A nanobody against a Bowmanella NAD(P)-dependent oxidoreductase

The starting design is a 117-residue nanobody that sits across a helical patch and the adjoining loops of an NAD(P)-dependent oxidoreductase from Bowmanella. All structures and binding effects described here are computed, not measured.

Target sequence: MFKTIGICGCGWLGFPLALQLTRSGHKVLGTSRSENKLALLLQQNISAYRFSLGELLPWSSPPDVLVLNLPPGRRQFDEQSFTKDMTTLIQQALEQQSKILFISSTSIYGQALGEITEQHMPQPDTASAKAHLRLEQQILQSGQGSILRLAGLIGPGRHPVKQLSGRVLDKGEQKVNLVHQQDVITAIEAIIQQGQWQQVFHLSATEHPSRAEFYTWAAAKAGLNAPQFTPATTADKGRWINADASLKTLGIGLRYPSPYDMPIECD

Starting nanobody: QWQLVESGGGLVQAGGSLRLSCTASGFTFSSSLFGWYRQTAGNEREWVAFILTTGRIHYADSVKGRFTISRDNAKNTVYLQMNSLKPEDTAVYYCAATNYLVGLTSWGQGTPVTVSS

Folding the sequences together gives this model.
């Protein structure tokens, strides 16, 4: 069943998502603040709308589904302003009868330890994570949406090893929680196509190596200076995100079940 | 202070085998990732195999099923068993170690391997 799908906003994840949904036969309405991105959307025969958070939604014929993928974004994060503007946007979409898929983050679990499933209570400890949890609650309480909580993202042009190269780090014993862009796009398409509303989904690779081992390997493989990890002072292994229930519900597998198999696109 | 010494290179006919050894001294072996790289004339070094502190192993696609990396922590030695050798495997082979407590990669001097057709 083909749908009209709005994407707020079409950045690193949202643009390739828009392309994939269009190739699958959906009508996509993409937003961006950037004239260059709007031009790229139009070149791909995707309806393009200039939009900034805080404005009214730009379409008169609303989509069946709205994917909310607006990062808090800039160096000066204002939690109150972000949450207010997102709340208003959500209310507009609900009034337009759109289903909402909110792209959220496993950062909402804060300092929780051990195996984390979709049933674990969020423990947000940053301004951004607290804002995400409030928005999740609003969407779930509406009866018209679902939440997709993502582990750390890897994909074209994006790998954490680039930022960690050569640095002195702690917590080398803690597990990584990572997921590839392609698997996220696959999951989003499945949620929309199957009409999986009023659900909370996780997405993460199934393997969770330690930070020290994984990033030392990633740096070596990429020809980068390795990070230096301070010696362990505790046996704290951190947390690992279990997405098995979500994968089963969606009937999908992961193309990249291990972060070791994800391309390291560095140059 | 930290030294890696390779051995075991040489001339071999296609289809043959060689075993390379890399002995490490002067640093903590158990906190080090080890790798084998190879280099042909005029090209950059390319990785061949890694063995991690946990024993996890990675191979380049070009050598999977033919090469085996292993480590002996008691002897501070890493091995590369190279079977079913091809002329394309001709290169200088280097052992490398990256210690995650120090964040530095140390390289051996290299051992040449020539595979004749």
């Amino acid at each position: 069943m083909f749908k009209t799908i709005g994407i707020c906003g079409c950045g690193w994840l949202g643009f390739p998502l828009a392309l994939q949904l269009t190739r699958s036969g959906h009508k996509v309405l993409g937003t961006s603040r950037s004239e260059n991105k709007l031009a790229l959307l139009l070149q791909q025969n995707i309806s393009a709308y200039r939009f900034s958070l805080g404005e009214l939604l730009p379409w008169s014929s609303p989509p069946d589904v709205l994917v909310l993928n607006l990062p808090p974004g800039r160096r000066q994060f204002d939690e109150q302003s972000f949450t207010k503007d997102m709340t208003t946007l959500i209310q507009q979409a609900l009034e337009q009868q759109s289903k909402i898929l909110f792209i959220s983050s496993t950062s909402i679990y804060g300092q929780a330890l051990g195996e984390i499933t979709e049933q674990h209570m969020p423990q947000p400890d940053t301004a951004s994570a607290k804002a995400h949890l409030r928005l999740e609650q609003q969407i779930l309480q509406s009866g018209q949406g679902s939440i997709l909580r993502l582990a750390g993202l890897i994909g074209p042009g994006r790998h954490p090893v680039k930022q960690l190269s050569g640095r002195v780090l702690d917590k080398g014993e803690q597990k990584v929680n990572l997921v590839h862009q392609q698997d996220v796009i696959t999951a989003i398409e499945a949620i929309i196509q199957q009409g999986q509303w009023q659900q909370v989904f996780h997405l993460s690779a199934t393997e969770h190596p330690s930070r020290a081992e994984f990033y030392t390997w990633a740096a070596a493989k990429a020809g980068l200076n390795a990070p230096q990890f301070t010696p362990a002072t505790t046996a704290d292994k951190g947390r690992w995100i279990n997405a098995d229930a979500s994968l089963k519900t969606l009937g999908i597998g992961l193309r990249y079940p291990s972060p070791y198999d994800m391309p390291i696109e560095c140059d | 202070q930290w030294q890696l010494v390779e051995s075991g290179g040489g001339l071999v006919q296609a289809g043959g085998s060689l075993r390379l050894s890399c002995t490490a001294s002067g640093f903590t072996f158990s906190s080090s990732l080890f790798g084998w790289y190879r280099q042909t004339a005029g090209n950059e070094r390319e990785w061949v195999a890694f063995i991690l502190t946990t024993g996890r192993i990675h191979y380049a696609d070009s050598v999977k099923g033919r090469f085996t990396i292993s480590r002996d922590n008691a002897k501070n030695t890493v091995y590369l068993q190279m079977n079913s050798l091809k002329p394309e495997d001709t290169a200088v082979y280097y052992c490398a170690a990256t210690n995650y407590l120090v964040g530095l990669t140390s390289w051996g001097q290299g051992t040449p391997v020539t595979v004749s057709s």

Numbering is sequential along each chain, not by an antibody scheme. The binder's Leu33 in CDR1 and Phe50, Leu52 and His58 in CDR2 gather around target Trp217. Binder Thr53 and Thr54 hydrogen-bond to target Glu213, and binder Arg56 forms a salt bridge with target Glu207. CDR3 reaches from target Ala212 and Thr216 to the loop around Phe229, while framework Tyr37 and Trp47 meet target Ala220 and Lys221. Each trial edits the best design so far, called the incumbent.

Trial 1 combines H58F, T98I, Y100E and L101I, and in the prediction it looks like a far worse binder than the incumbent. The original residues touch target Trp217, Tyr260, Thr216 and the Phe229 loop. The variant has no reliable placement, and no single edit can take the blame.

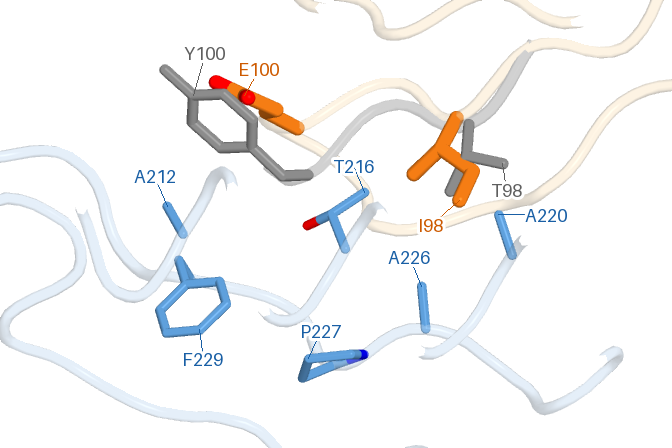
Y100E and T98I overlaid on the earlier pose near target Ala212, Thr216 and Phe229, with old side chains gray, new ones orange and target residues blue. Throughout, dashed lines are the polar contacts of just the one model drawn; the text goes by what most predictions agree on, which may be fewer bonds.

Trial 2 combines R56H, H58M, Y100N and V102K, and the variant loses much of its predicted affinity. It gives up the arginine paired with target Glu207 and the rings lying against target Trp217 and Thr216. Any of these could matter, and its new contacts are uncertain.

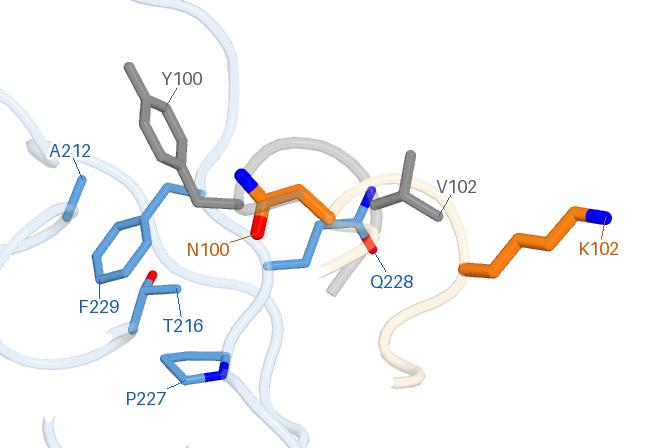
Y100N and V102K overlaid on the earlier pose near target Thr216, Gln228 and Phe229.

Trial 3 makes Y100N alone, probably a much worse binder by the calculation. Binder Tyr100 rests against target Ala212 and Thr216 and hydrogen-bonds, backbone to backbone, with target Phe229. The variant cannot be placed with confidence, perhaps because a small amide covers less of the helix than the ring does.

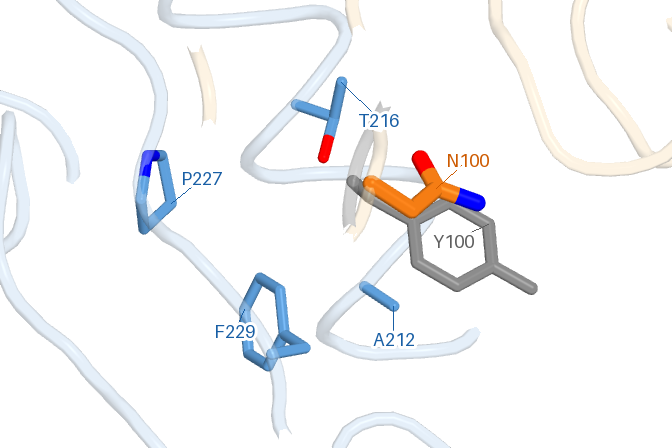
Y100N overlaid on the earlier pose near target Ala212, Thr216 and Phe229.

Trial 4, F50Y, looks like a far worse binder in the model. Binder Phe50 nestles among target Trp217, Ala220 and Lys221. Tyrosine adds only a hydroxyl, yet no dependable pose emerges, which suggests that this spot lacks room or a partner for a polar group.

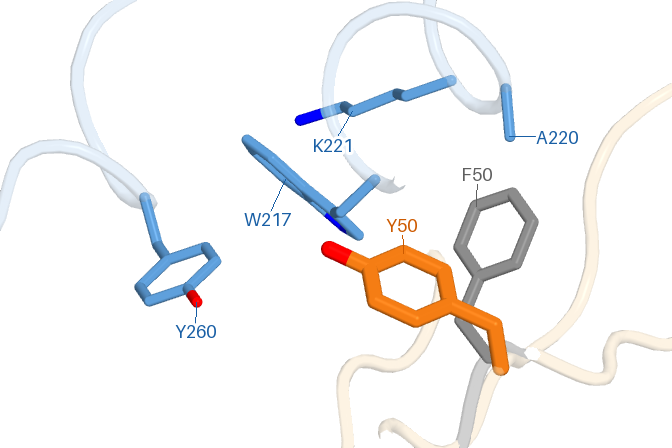
F50Y overlaid on the earlier pose near target Trp217, Ala220 and Lys221.

Trial 5 makes Y100E, and computed affinity falls steeply. A charged, flexible side chain replaces the ring on target Ala212 and Thr216, leaving the pose unresolved. As with asparagine, lost packing is a plausible cause within this CDR3 sequence.

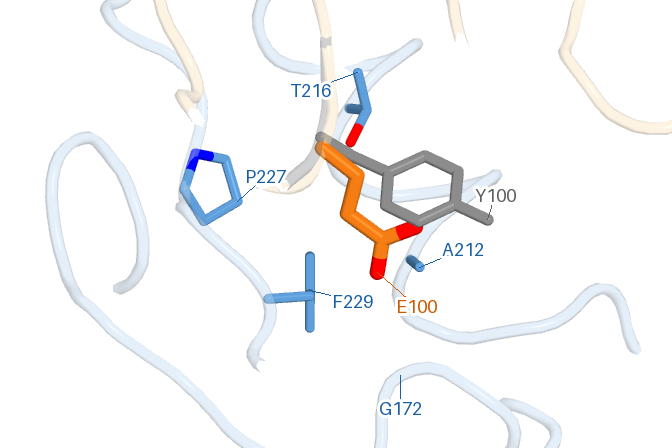
Y100E overlaid on the earlier pose near target Ala212, Thr216 and Phe229.

Trial 6, H58T, is predicted to give a much worse binder. Binder His58 lies against target Trp217 and Tyr260, and the shorter threonine may be unable to span both, although its contacts cannot be trusted here.

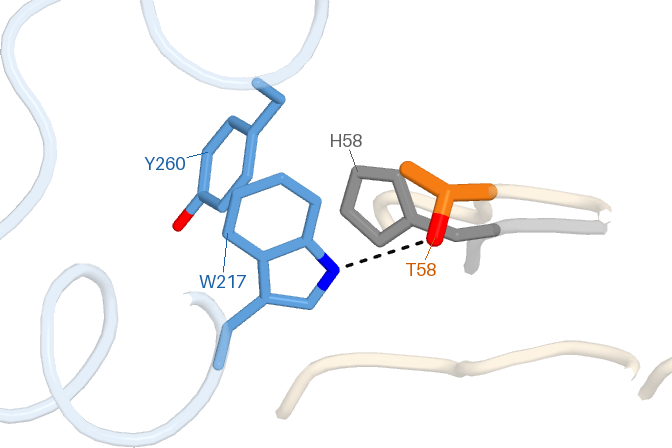
H58T beside target Trp217 and Tyr260.

Trial 7 combines H58T, Y100E, L101R and V102T, and the modelled variant looks like a better binder than the incumbent. Binder Thr58 gives up target Tyr260 but stays against Trp217 and now hydrogen-bonds to it. Binder Glu100 lies along target Glu213 and Thr216. The backbone bond with target Phe229 passes to binder Arg101, replacing leucine's contacts with target Gln228 and Pro231. Binder Thr102, like the valine before it, only grazes that loop. Elsewhere, binder Thr53 and the Thr54 backbone lose their bonds to target Glu213.

H58T and Y100E each fare very badly alone, so the effects do not simply add. The edits at 101 and 102 may let CDR3 settle differently, but no variant isolates them. All four edits carry forward in the new incumbent.

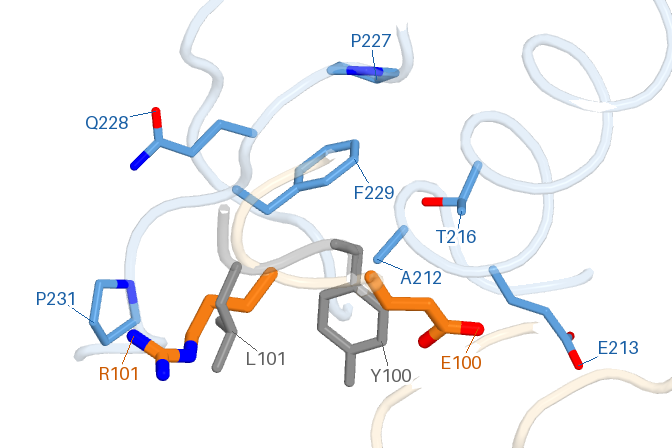
Y100E and L101R beside target Glu213, Thr216, Gln228 and Phe229.

Trial 8 makes L52P and loses a great deal of predicted affinity. Binder Leu52 fits against target Glu213, Trp217 and Tyr260, whereas the variant has no settled placement. Proline has less reach and restricts the backbone, so it may both leave a gap and distort CDR2.

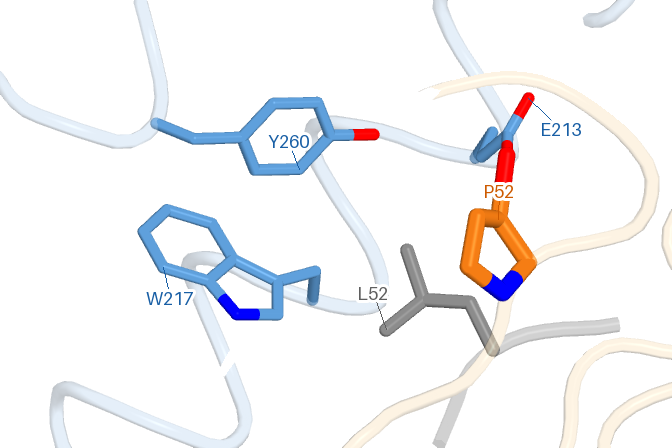
L52P beside target Glu213, Trp217 and Tyr260.

Trial 9, N99S, is probably a better binder according to the calculation. Neither residue holds a lasting contact with the target, so the effect appears indirect. Binder Thr53 and the Thr54 backbone regain their bonds to target Glu213, and binder Glu100 reaches target Ala212, while binder Arg101 loses its backbone bond with target Phe229. The smaller serine may help the loops seat, and it joins the incumbent.

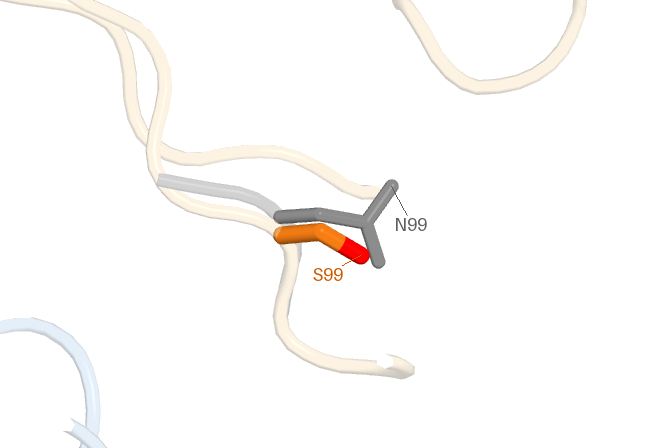
N99S, with no target residue near enough to draw.

Trial 10, R56S, looks far worse than the incumbent as a predicted binder. Binder Arg56 pairs with target Glu207 and leans on target Tyr260. Serine has neither the charge nor the length for those roles, which likely explains why the pose becomes uncertain.

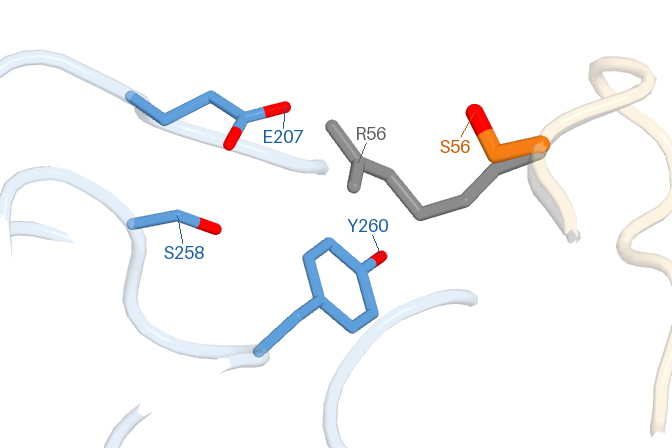
R56S overlaid on the earlier pose near target Glu207, Ser258 and Tyr260.

Trial 11 combines L33S, L52S, R56Y and G103R, and modelled affinity drops sharply. The edits remove the leucines beside target Trp217 and the charge facing target Glu207, and add bulk where glycine skims target Ala226, Pro227 and Gln228. No clear pose results, and these possible causes cannot be separated.

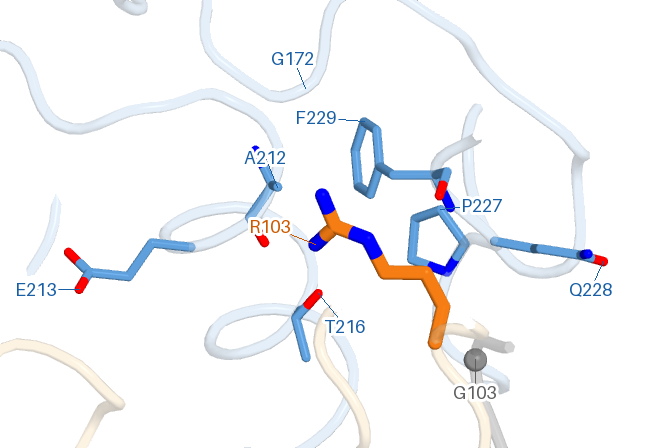
G103R overlaid on the earlier pose near target Pro227, Gln228 and Phe229.

Trial 12, L33V, is expected to give a worse binder. Binder Leu33 touches target Thr216 and Trp217, but the shorter valine reaches only Thr216. A new backbone bond between binder Gly103 and target Ala226 apparently does not make up for losing the tryptophan.

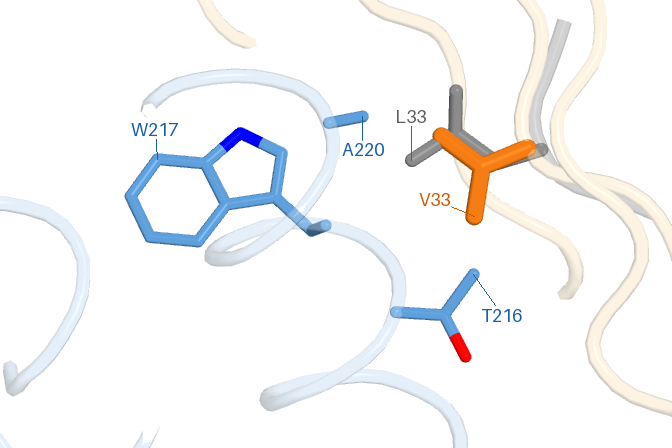
L33V beside target Thr216, Trp217 and Ala220.

Trial 13, T98S, looks like a far worse binder in the prediction. Binder Thr98 sits against target Thr216. Serine keeps the hydroxyl but lacks the methyl, so packing or the stiffness of a branched side chain may matter, though no reliable pose confirms this.

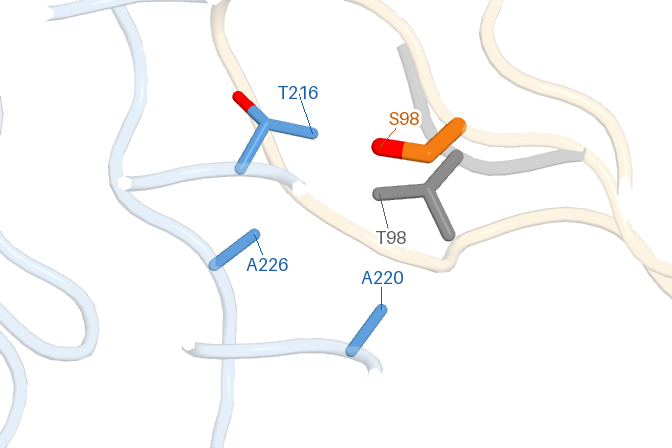
T98S overlaid on the earlier pose near target Thr216, Ala220 and Ala226.

Trial 14 makes R101Y, with a large loss of computed affinity. In the incumbent, binder Arg101 only brushes target Gln228, Phe229 and Pro231, and the variant's placement is unclear. The contacts do not explain so large an effect.

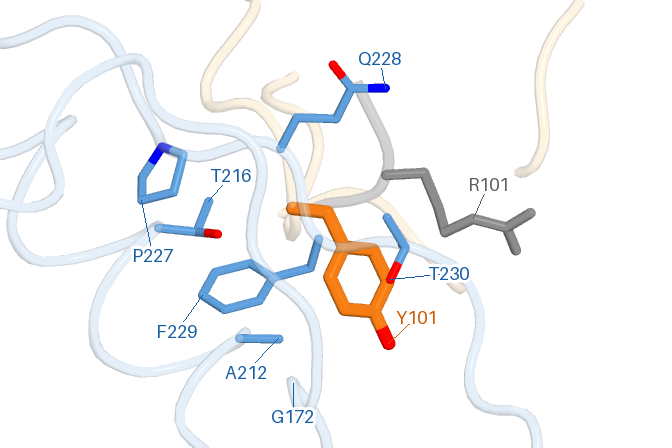
R101Y overlaid on the earlier pose near target Gln228, Phe229 and Thr230.

Trial 15, T98Q, is probably a much worse binder, as modelled. The compact threonine against target Thr216 becomes a long amide, and no convincing pose is found. Since serine also fares badly, the position seems to need threonine's size and branching.

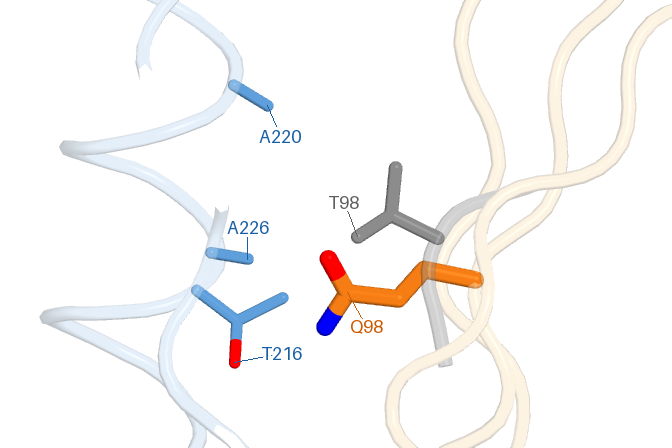
T98Q overlaid on the earlier pose near target Thr216, Ala220 and Ala226.

Trial 16, T54S, looks like a better binder than the incumbent in the calculation. Binder Ser54 keeps the backbone and side-chain hydrogen bonds to target Glu213 and sheds threonine's packing against it. The hydroxyl seems to be the useful part, with the methyl perhaps crowding the carboxylate. The edit is kept.

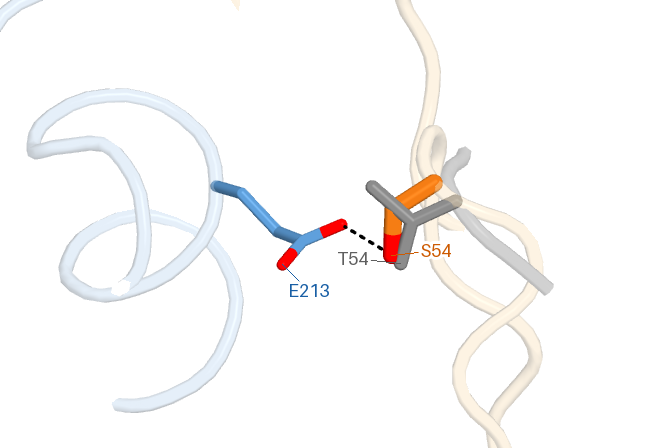
T54S beside target Glu213.

Trial 17 makes S99F and loses much of the incumbent's predicted affinity. Binder Ser99 lies just within reach of target Pro227, and phenylalanine makes no persistent target contact. Given that serine also outperforms asparagine, bulk here may disturb the shape of CDR3.

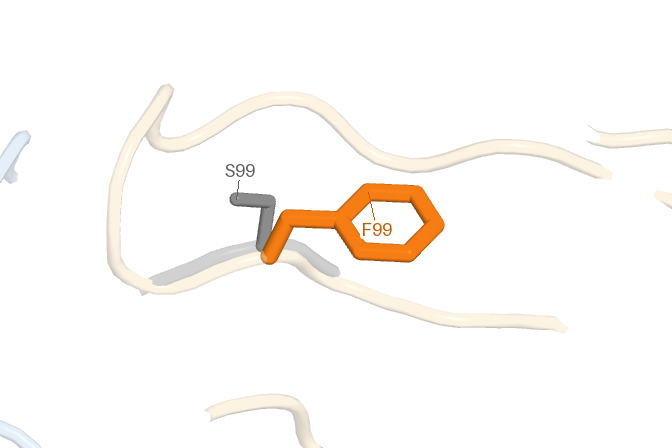
S99F, with no target residue near enough to draw.

The best design overall comes from trial 16 and carries T54S, H58T, N99S, Y100E, L101R and V102T. It is predicted to bind far better than the start, with a confidently modelled interface. In it, binder Glu100 holds the backbone bond with target Phe229, the binder's Arg101 backbone bonds to target Gln228, and binder Arg56 also hydrogen-bonds to target Ser258.

Final nanobody: QWQLVESGGGLVQAGGSLRLSCTASGFTFSSSLFGWYRQTAGNEREWVAFILTSGRITYADSVKGRFTISRDNAKNTVYLQMNSLKPEDTAVYYCAATSERTGLTSWGQGTPVTVSS

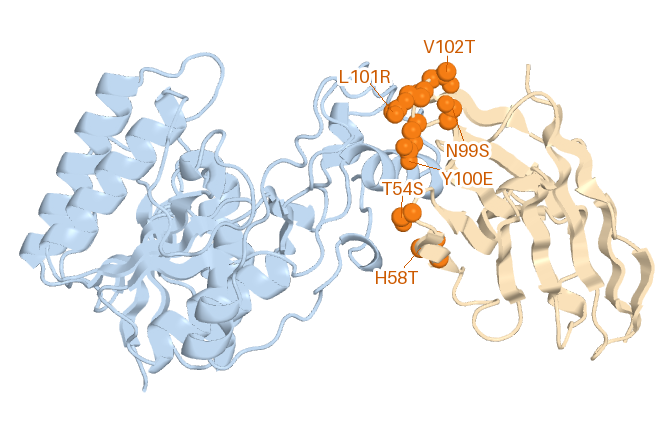
The whole final complex, with the target pale blue, the binder pale orange and the side chains that differ from the start as orange spheres.

Against this target, the predictions favor a hydrophobic cluster of binder Leu33, Phe50 and Leu52 around target Trp217, with binder Trp47 on target Lys221. Beside it they favor small hydroxyl side chains at binder positions 53 and 54 for target Glu213, and a long, positive arginine at 56 for target Glu207 and Tyr260. In CDR3 they favor threonine at 98 against target Thr216, a small residue at 99, and a backbone that can bond to the target's Phe229 loop. Binder Thr58, Glu100, Arg101 and Thr102 are supported as a set.

The predictions argue against shortening Leu33, adding a hydroxyl to Phe50, putting proline at 52, removing Arg56, resizing Thr98, placing an aromatic ring at 99 or 101, or making H58T or Y100E alone in the starting binder.